The target was a DUF3227 domain-containing protein from unclassified Candidatus Bathyarchaeota.

Target sequence: MFIQKSFEVGMVTQKMETFKKALIEAVDEGLLMLGENGRDVVYFRLKQSYALQKEDISGHPEIFVECLRSIFGSGAEVIERAVIKCLYSKLGIEFNAKKGFGFLEYLKEARKAFEEKAN

Starting binder sequence: SKKELEKEVSENIEALPGISEDELKVLDLNVRRIIEAGAEEGLSEEEVKKEIEESAKRIRELFKEFRAAKKQ

All structures and binding effects described here came from calculation, not from experiment.

## Positions 62 and 63

With isoleucine in place of the binder's Leu62 and serine in place of Phe63, predicted affinity fell sharply. In the starting design, these third-helix residues had covered a largely nonpolar patch, Leu62 against target Val41, Phe44, Arg45 and Ile71, and Phe63 against target Asn37 and Val41. The mutant could not be placed reliably on the target. Reshaping one side chain and shrinking its neighbor probably spoiled the fit.

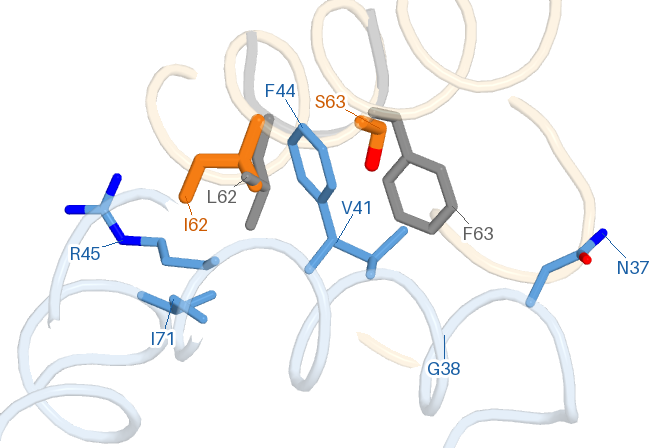
Isoleucine in place of Leu62 and serine in place of Phe63 near target Asn37, Val41, Phe44 and Ile71, with old side chains gray, new ones orange and target residues blue. Dashes in these pictures mark polar contacts in a single prediction; the text goes by what most predictions agree on, which may be fewer bonds.

## Position 22

Lysine in place of Asp22, on the binder's second helix, weakened the modelled interaction. The aspartate had hydrogen-bonded to target Asn37, whereas lysine only rested against it. Unlike a carboxylate, lysine cannot accept a hydrogen bond, and its positive charge may also have suited the site poorly.

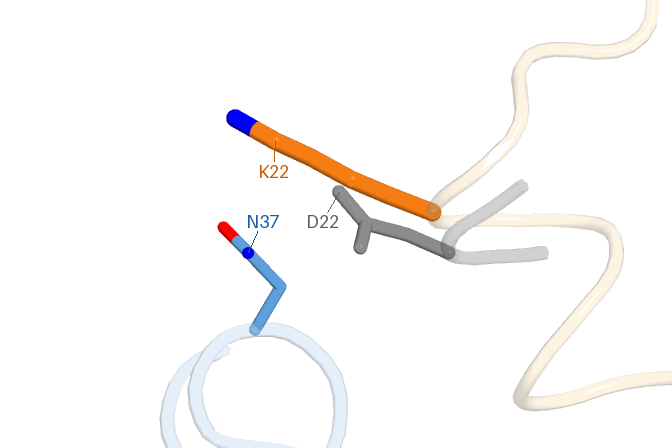
Lysine in place of Asp22, beside target Asn37.

## Position 25

Phenylalanine in place of Lys25 was favored by the calculation. The lysine had lain against target Leu34 and Gly35, while the ring kept only Leu34, and binder Arg33 lost its salt bridge to target Glu77. The contacts did not explain the gain, although shedding a charge beside a leucine may have helped. This mutant became the parent sequence, the base for further substitutions.

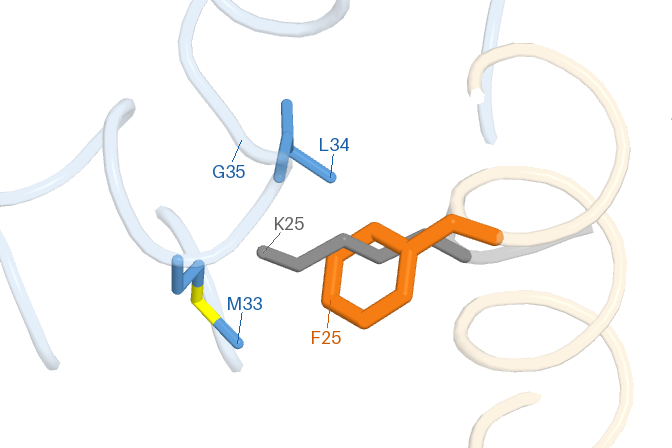
Phenylalanine in place of Lys25, near target Met33, Leu34 and Gly35.

## Positions 26, 33 and 62

A mutant with tyrosine in place of Val26, leucine in place of Arg33 and glutamate in place of Leu62 was strongly disfavored. The original residues had touched target Leu34 and Phe72, Val78, and the Val41 patch, respectively. No dependable binding arrangement emerged. Crowding at 26 and a buried charge at 62 were both plausible causes.

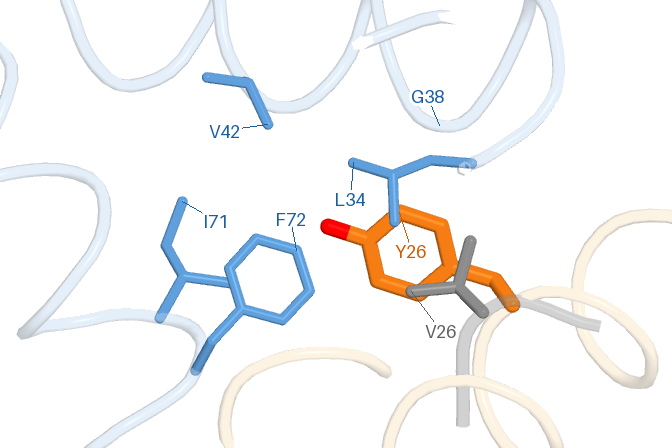
Tyrosine in place of Val26, near target Leu34, Ile71 and Phe72.

## Positions 12 and 33

Predicted affinity increased with arginine in place of Asn12 and phenylalanine in place of Arg33. Position 12, on the first helix, made no lasting target contact in either form. Binder Arg33 had been touching only Val78, but the ring spread across target Met33, Gly75, Val78 and Ile79. A flat, nonpolar side chain suits the room left by a glycine among hydrophobic neighbors, making it the likelier contributor. Both substitutions were carried forward.

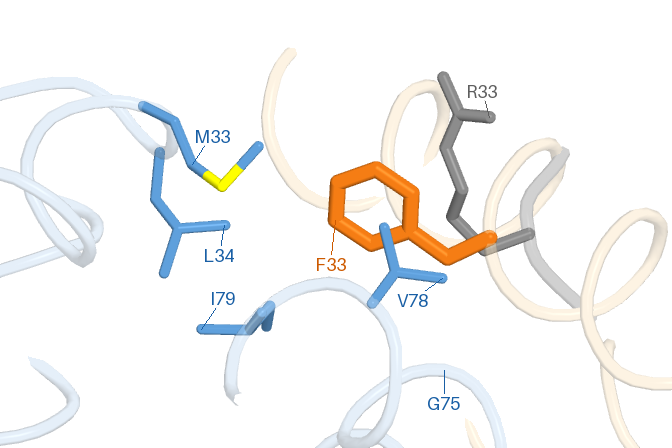
Phenylalanine in place of Arg33, among target Met33, Gly75, Val78 and Ile79.

## Positions 26 and 66

Tyrosine in place of Val26, paired with leucine in place of Phe66, was predicted to be highly damaging. Val26 had sat against target Leu34, and Phe66 across target Asp40, Val41 and Phe44. The binding geometry again became uncertain. The recurrence cast suspicion on tyrosine's bulk, but losing the ring at 66 could also have mattered.

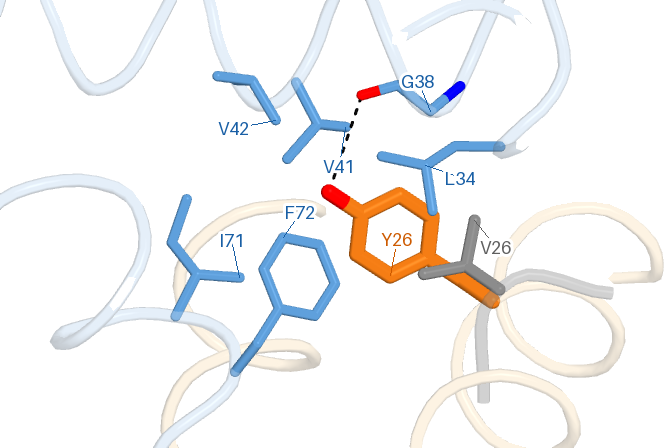
Tyrosine in place of Val26, with target Leu34, Val41, Ile71 and Phe72.

## Positions 62 and 66

The modelled interaction became much weaker with glutamate in place of Leu62 and lysine in place of Phe66. Glu62 formed a salt bridge with target Arg45 but gave up leucine's contacts with Phe44 and Ile71. Lys66 still touched target Asp40, Val41 and Phe44, as the ring had. The salt bridge apparently could not repay the cost of putting charged groups on a hydrophobic surface.

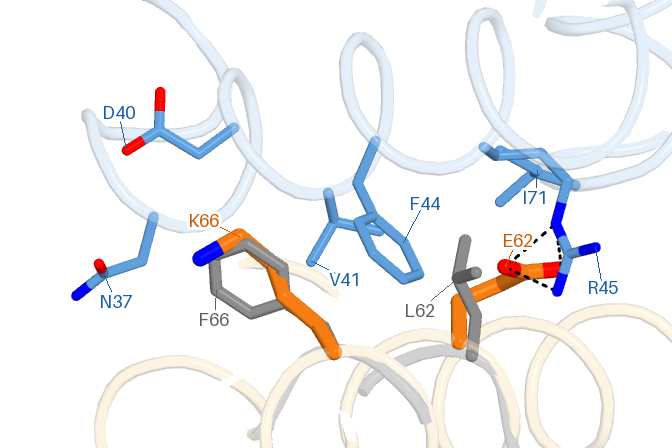
Glutamate in place of Leu62 and lysine in place of Phe66, near target Asp40, Val41, Phe44 and Arg45.

## Positions 29 and 41

The calculation disfavored phenylalanine in place of Leu29 together with glutamine in place of Glu41. Leu29 had nestled against target Met33 and Leu34, which the ring only grazed. Gln41 turned a like-charge encounter with target Glu77 into a hydrogen bond, but binder Asn30 lost its bond to the target's Phe72 backbone. The poorer fit at 29 may have outweighed any electrostatic relief.

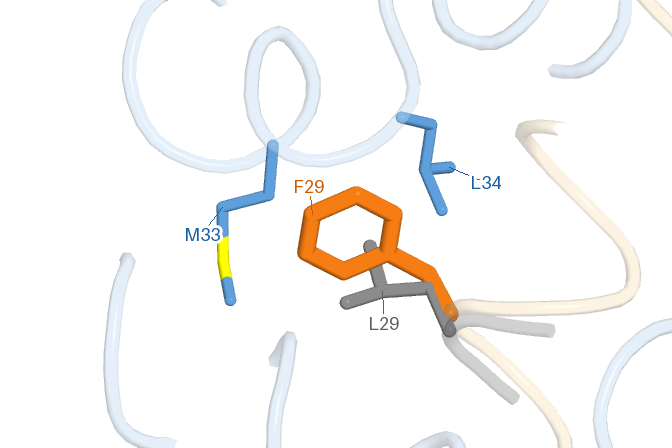
Phenylalanine in place of Leu29, beside target Met33 and Leu34.

## Positions 33, 34 and 63

Glutamine in place of Phe33, lysine in place of Ile34 and methionine in place of Phe63 greatly decreased predicted affinity. Phe33 had covered the target's Val78 patch, Ile34 had skimmed target Phe72, Ser74 and Gly75, and Phe63 had met Val41. The mutant had no convincing placement, probably because so much nonpolar and aromatic surface went at once.

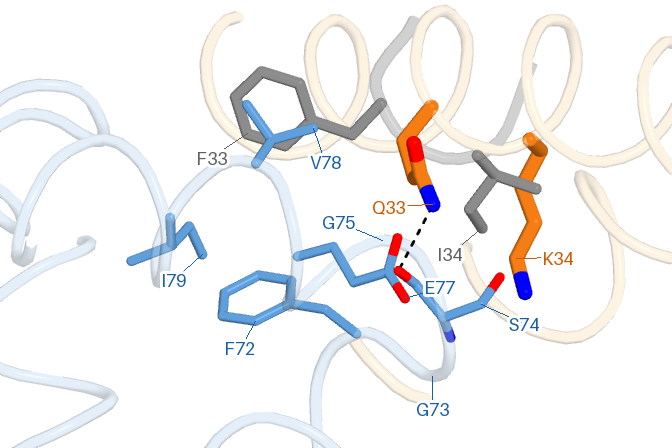
Glutamine in place of Phe33 and lysine in place of Ile34, near target Phe72, Gly75, Val78 and Ile79.

## Positions 30, 37 and 58

Combining phenylalanine in place of Asn30, arginine in place of Ala37 and tyrosine in place of Arg58 weakened the modelled interaction severely. Phe30 touched target Phe72 and Gly75 but could not keep asparagine's hydrogen bond to the Phe72 backbone. Arg37 traded alanine's contact with target Ser74 for a salt bridge to Glu77, and Tyr58 lost arginine's bond to the target's Ser70 backbone. Binder Phe33 also slipped off Ile79, suggesting that added bulk nearby had disturbed the packing.

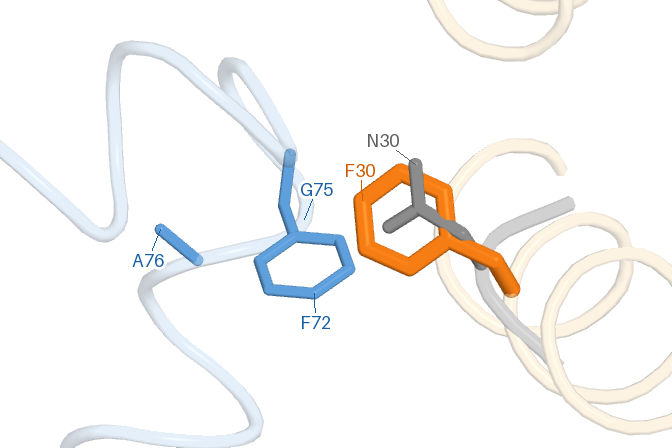
Phenylalanine in place of Asn30, near target Phe72, Gly75 and Ala76.

## Positions 26 and 51

Predicted affinity dropped steeply with glycine in place of Val26 and glutamine in place of Glu51. Gln51 retained glutamate's hydrogen bonds to the side chain and backbone of target Ser74, though it packed less closely. Gly26 lost valine's contact with target Leu34, and binder Asn30 lost its backbone bond. Glycine leaves a gap and destabilizes helices, so it was the stronger suspect, although the lost charge at 51 could have contributed.

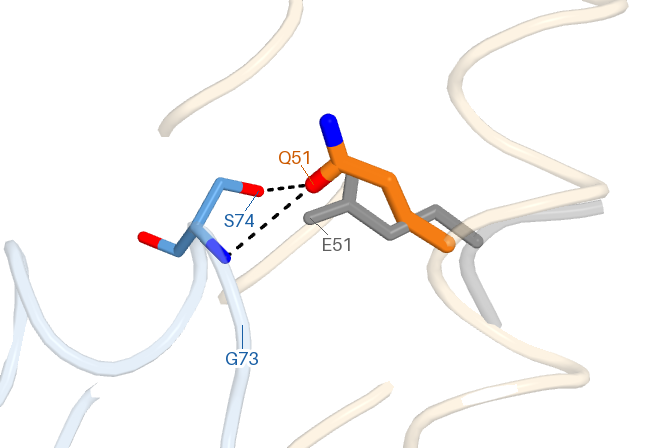
Glutamine in place of Glu51, beside target Gly73 and Ser74.

## Positions 37 and 51

Isoleucine in place of Ala37 and aspartate in place of Glu51 were predicted to be advantageous together. Alanine had touched target Ser74, whereas isoleucine reached Glu77 and Val78, plausibly extending the nonpolar cover beside binder Phe33. The shorter Asp51 preserved the hydrogen bonds to Ser74. Elsewhere, binder Glu40 gained a salt bridge with target Arg81, and Ser55 exchanged a bond to the target's Ile71 backbone for contact with Phe72. Both substitutions entered the parent sequence.

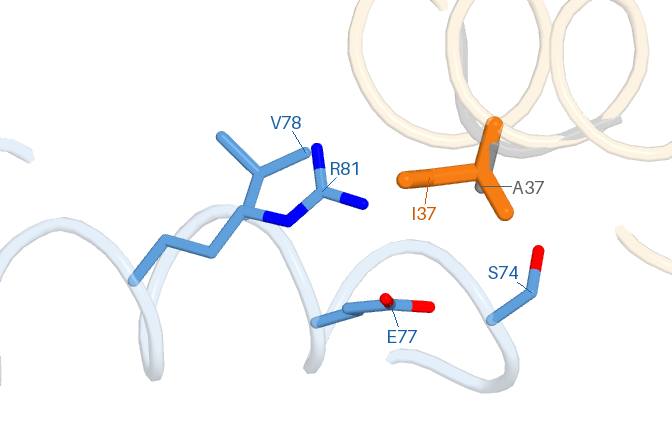
Isoleucine in place of Ala37, near target Ser74, Glu77, Val78 and Arg81.

## Positions 2, 19 and 28

The modelled interaction got stronger with tyrosine in place of Lys2, valine in place of Ile19 and leucine in place of Asp28. These binder positions, in the first helix, a loop and the second helix, had no persistent target contact before or after. The interface therefore offered no explanation, though an effect on the binder's own fold was possible. All three were kept.

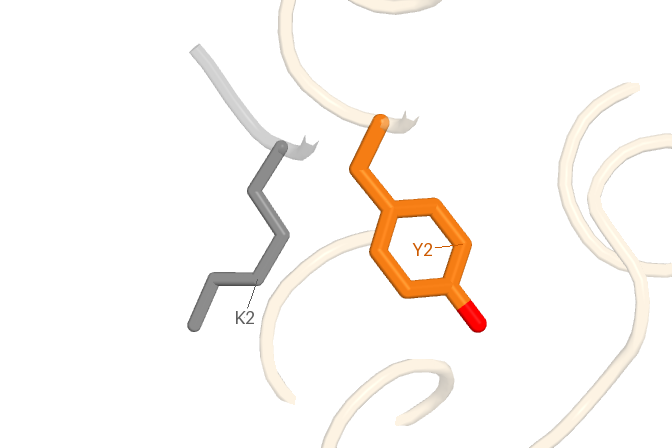
Tyrosine in place of Lys2, with no target residue close enough to be drawn.

## Positions 58 and 59

Tyrosine in place of Arg58 and valine in place of Ile59 left predicted affinity about level. Tyr58 replaced the bond to the target's Ser70 backbone with one to Arg45 and lay against Ser70 and Ile71. The smaller Val59 only brushed target Phe72, where isoleucine had packed, while binder Glu65 gained a salt bridge to Arg45. Gains and losses seemed to cancel, and the parent sequence stayed.

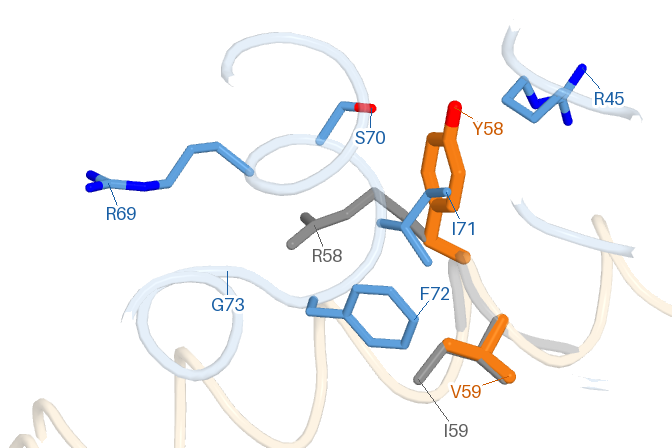
Tyrosine in place of Arg58 and valine in place of Ile59, near target Arg45, Ser70, Ile71 and Phe72.

## Position 25 again

Proline in place of Phe25 was predicted to be tolerated, without a gain that would carry it forward. Contact with target Leu34 disappeared, as did binder Asp22's hydrogen bond to Asn37, while Val26 picked up target Phe72. Neither the ring nor that bond appeared essential. Proline's position near the start of the helix may have limited its usual disruption.

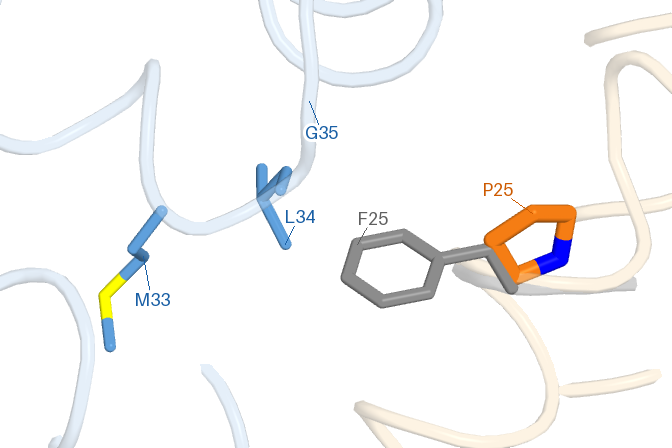
Proline in place of Phe25, near target Met33, Leu34 and Gly35.

## Positions 33 and 40

With tyrosine in place of Phe33 and aspartate in place of Glu40, the modelled interaction hardly changed. Tyrosine preserved the ring's contacts with target Met33, Gly75, Val78 and Ile79. The shorter Asp40 no longer reached target Arg81, suggesting that this salt bridge added little. Neither substitution was retained.

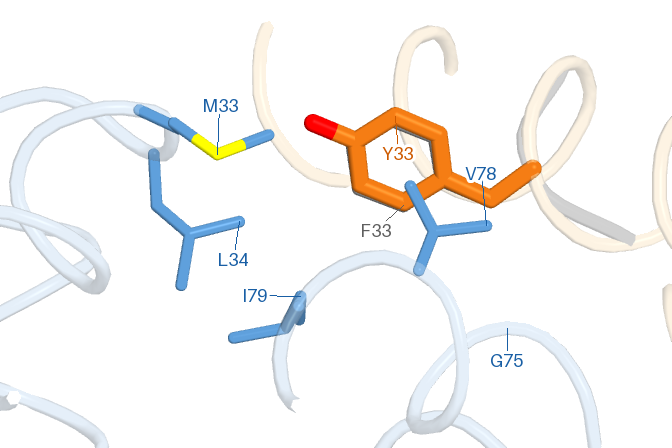
Tyrosine in place of Phe33, among target Met33, Gly75, Val78 and Ile79.

## Positions 22 and 58

The calculation was essentially indifferent to glutamine in place of Asp22 with aspartate in place of Arg58, so the parent sequence stood. Gln22 touched target Asn37 without the hydrogen bond, and Asp58 lost the bond to the target's Ser70 backbone, keeping only glancing contacts. Both bonds looked dispensable, which suggested that the earlier penalty for Lys22 owed more to its charge.

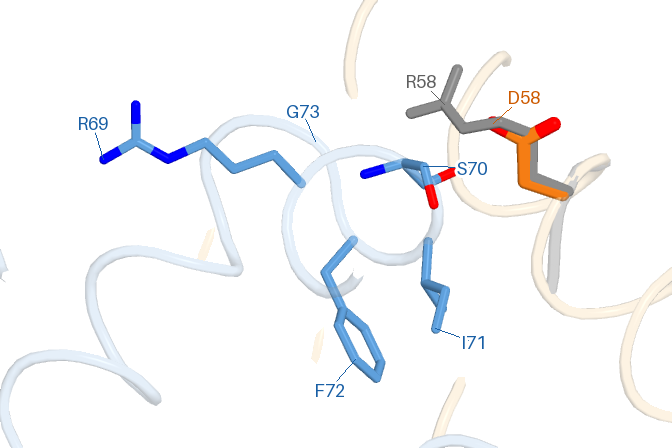
Aspartate in place of Arg58, near target Arg69, Ser70 and Ile71.

## Position 30

Serine in place of Asn30 made no clear difference to predicted affinity and was not adopted. It still touched target Phe72 but lost the backbone hydrogen bond. New contacts from binder Val26 to Phe72 and from Ser55 to the target's Ile71 backbone may have compensated.

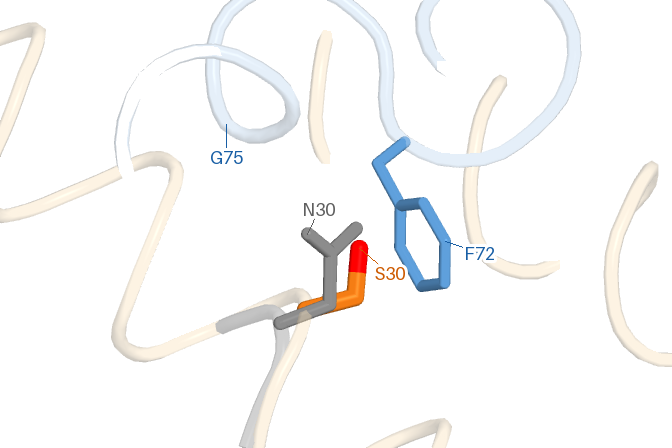
Serine in place of Asn30, beside target Phe72 and Gly75.

## The best design and what the predictions favor

The best design carried Tyr2, Arg12, Val19, Phe25, Leu28, Phe33, Ile37 and Asp51. The calculation favored it strongly over the start and modelled its interface with confidence.

Best sequence: SYKELEKEVSERIEALPGVSEDELFVLLLNVRFIIEIGAEEGLSEEEVKKDIEESAKRIRELFKEFRAAKKQ

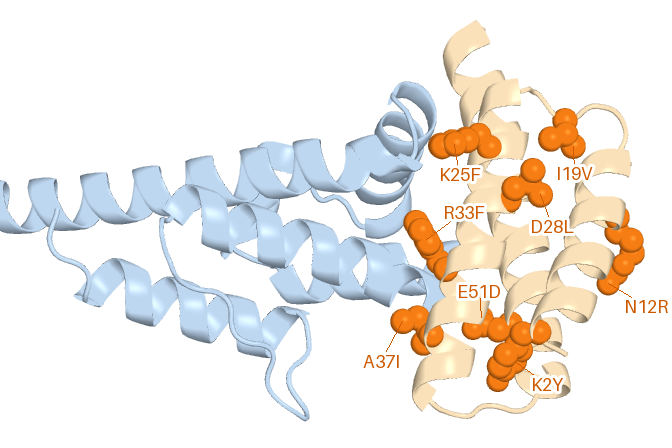
The whole final complex, with the target pale blue, the binder pale orange and side chains that differ from the start as orange spheres.

The predictions favored hydrophobic cover from the binder's second and third helices, though most evidence came from combined substitutions. On the second, they favored an aromatic ring at 33 over target Met33, Gly75, Val78 and Ile79, isoleucine beside it at 37, and the aliphatic Val26 and Leu29 against target Leu34. On the third, they favored keeping Leu62, Phe63 and Phe66 on the surface around target Val41 and Phe44.

Among polar positions, the best design used aspartate at 51 to hydrogen-bond with target Ser74, and a small residue sufficed at 30. The bonds from binder positions 22, 30, 40 and 58 each appeared expendable. On these predictions, the things to avoid were lysine at 22, tyrosine or glycine at 26, large rings at 29 and 30, and charged or small polar residues at the main hydrophobic positions, even when a salt bridge was on offer.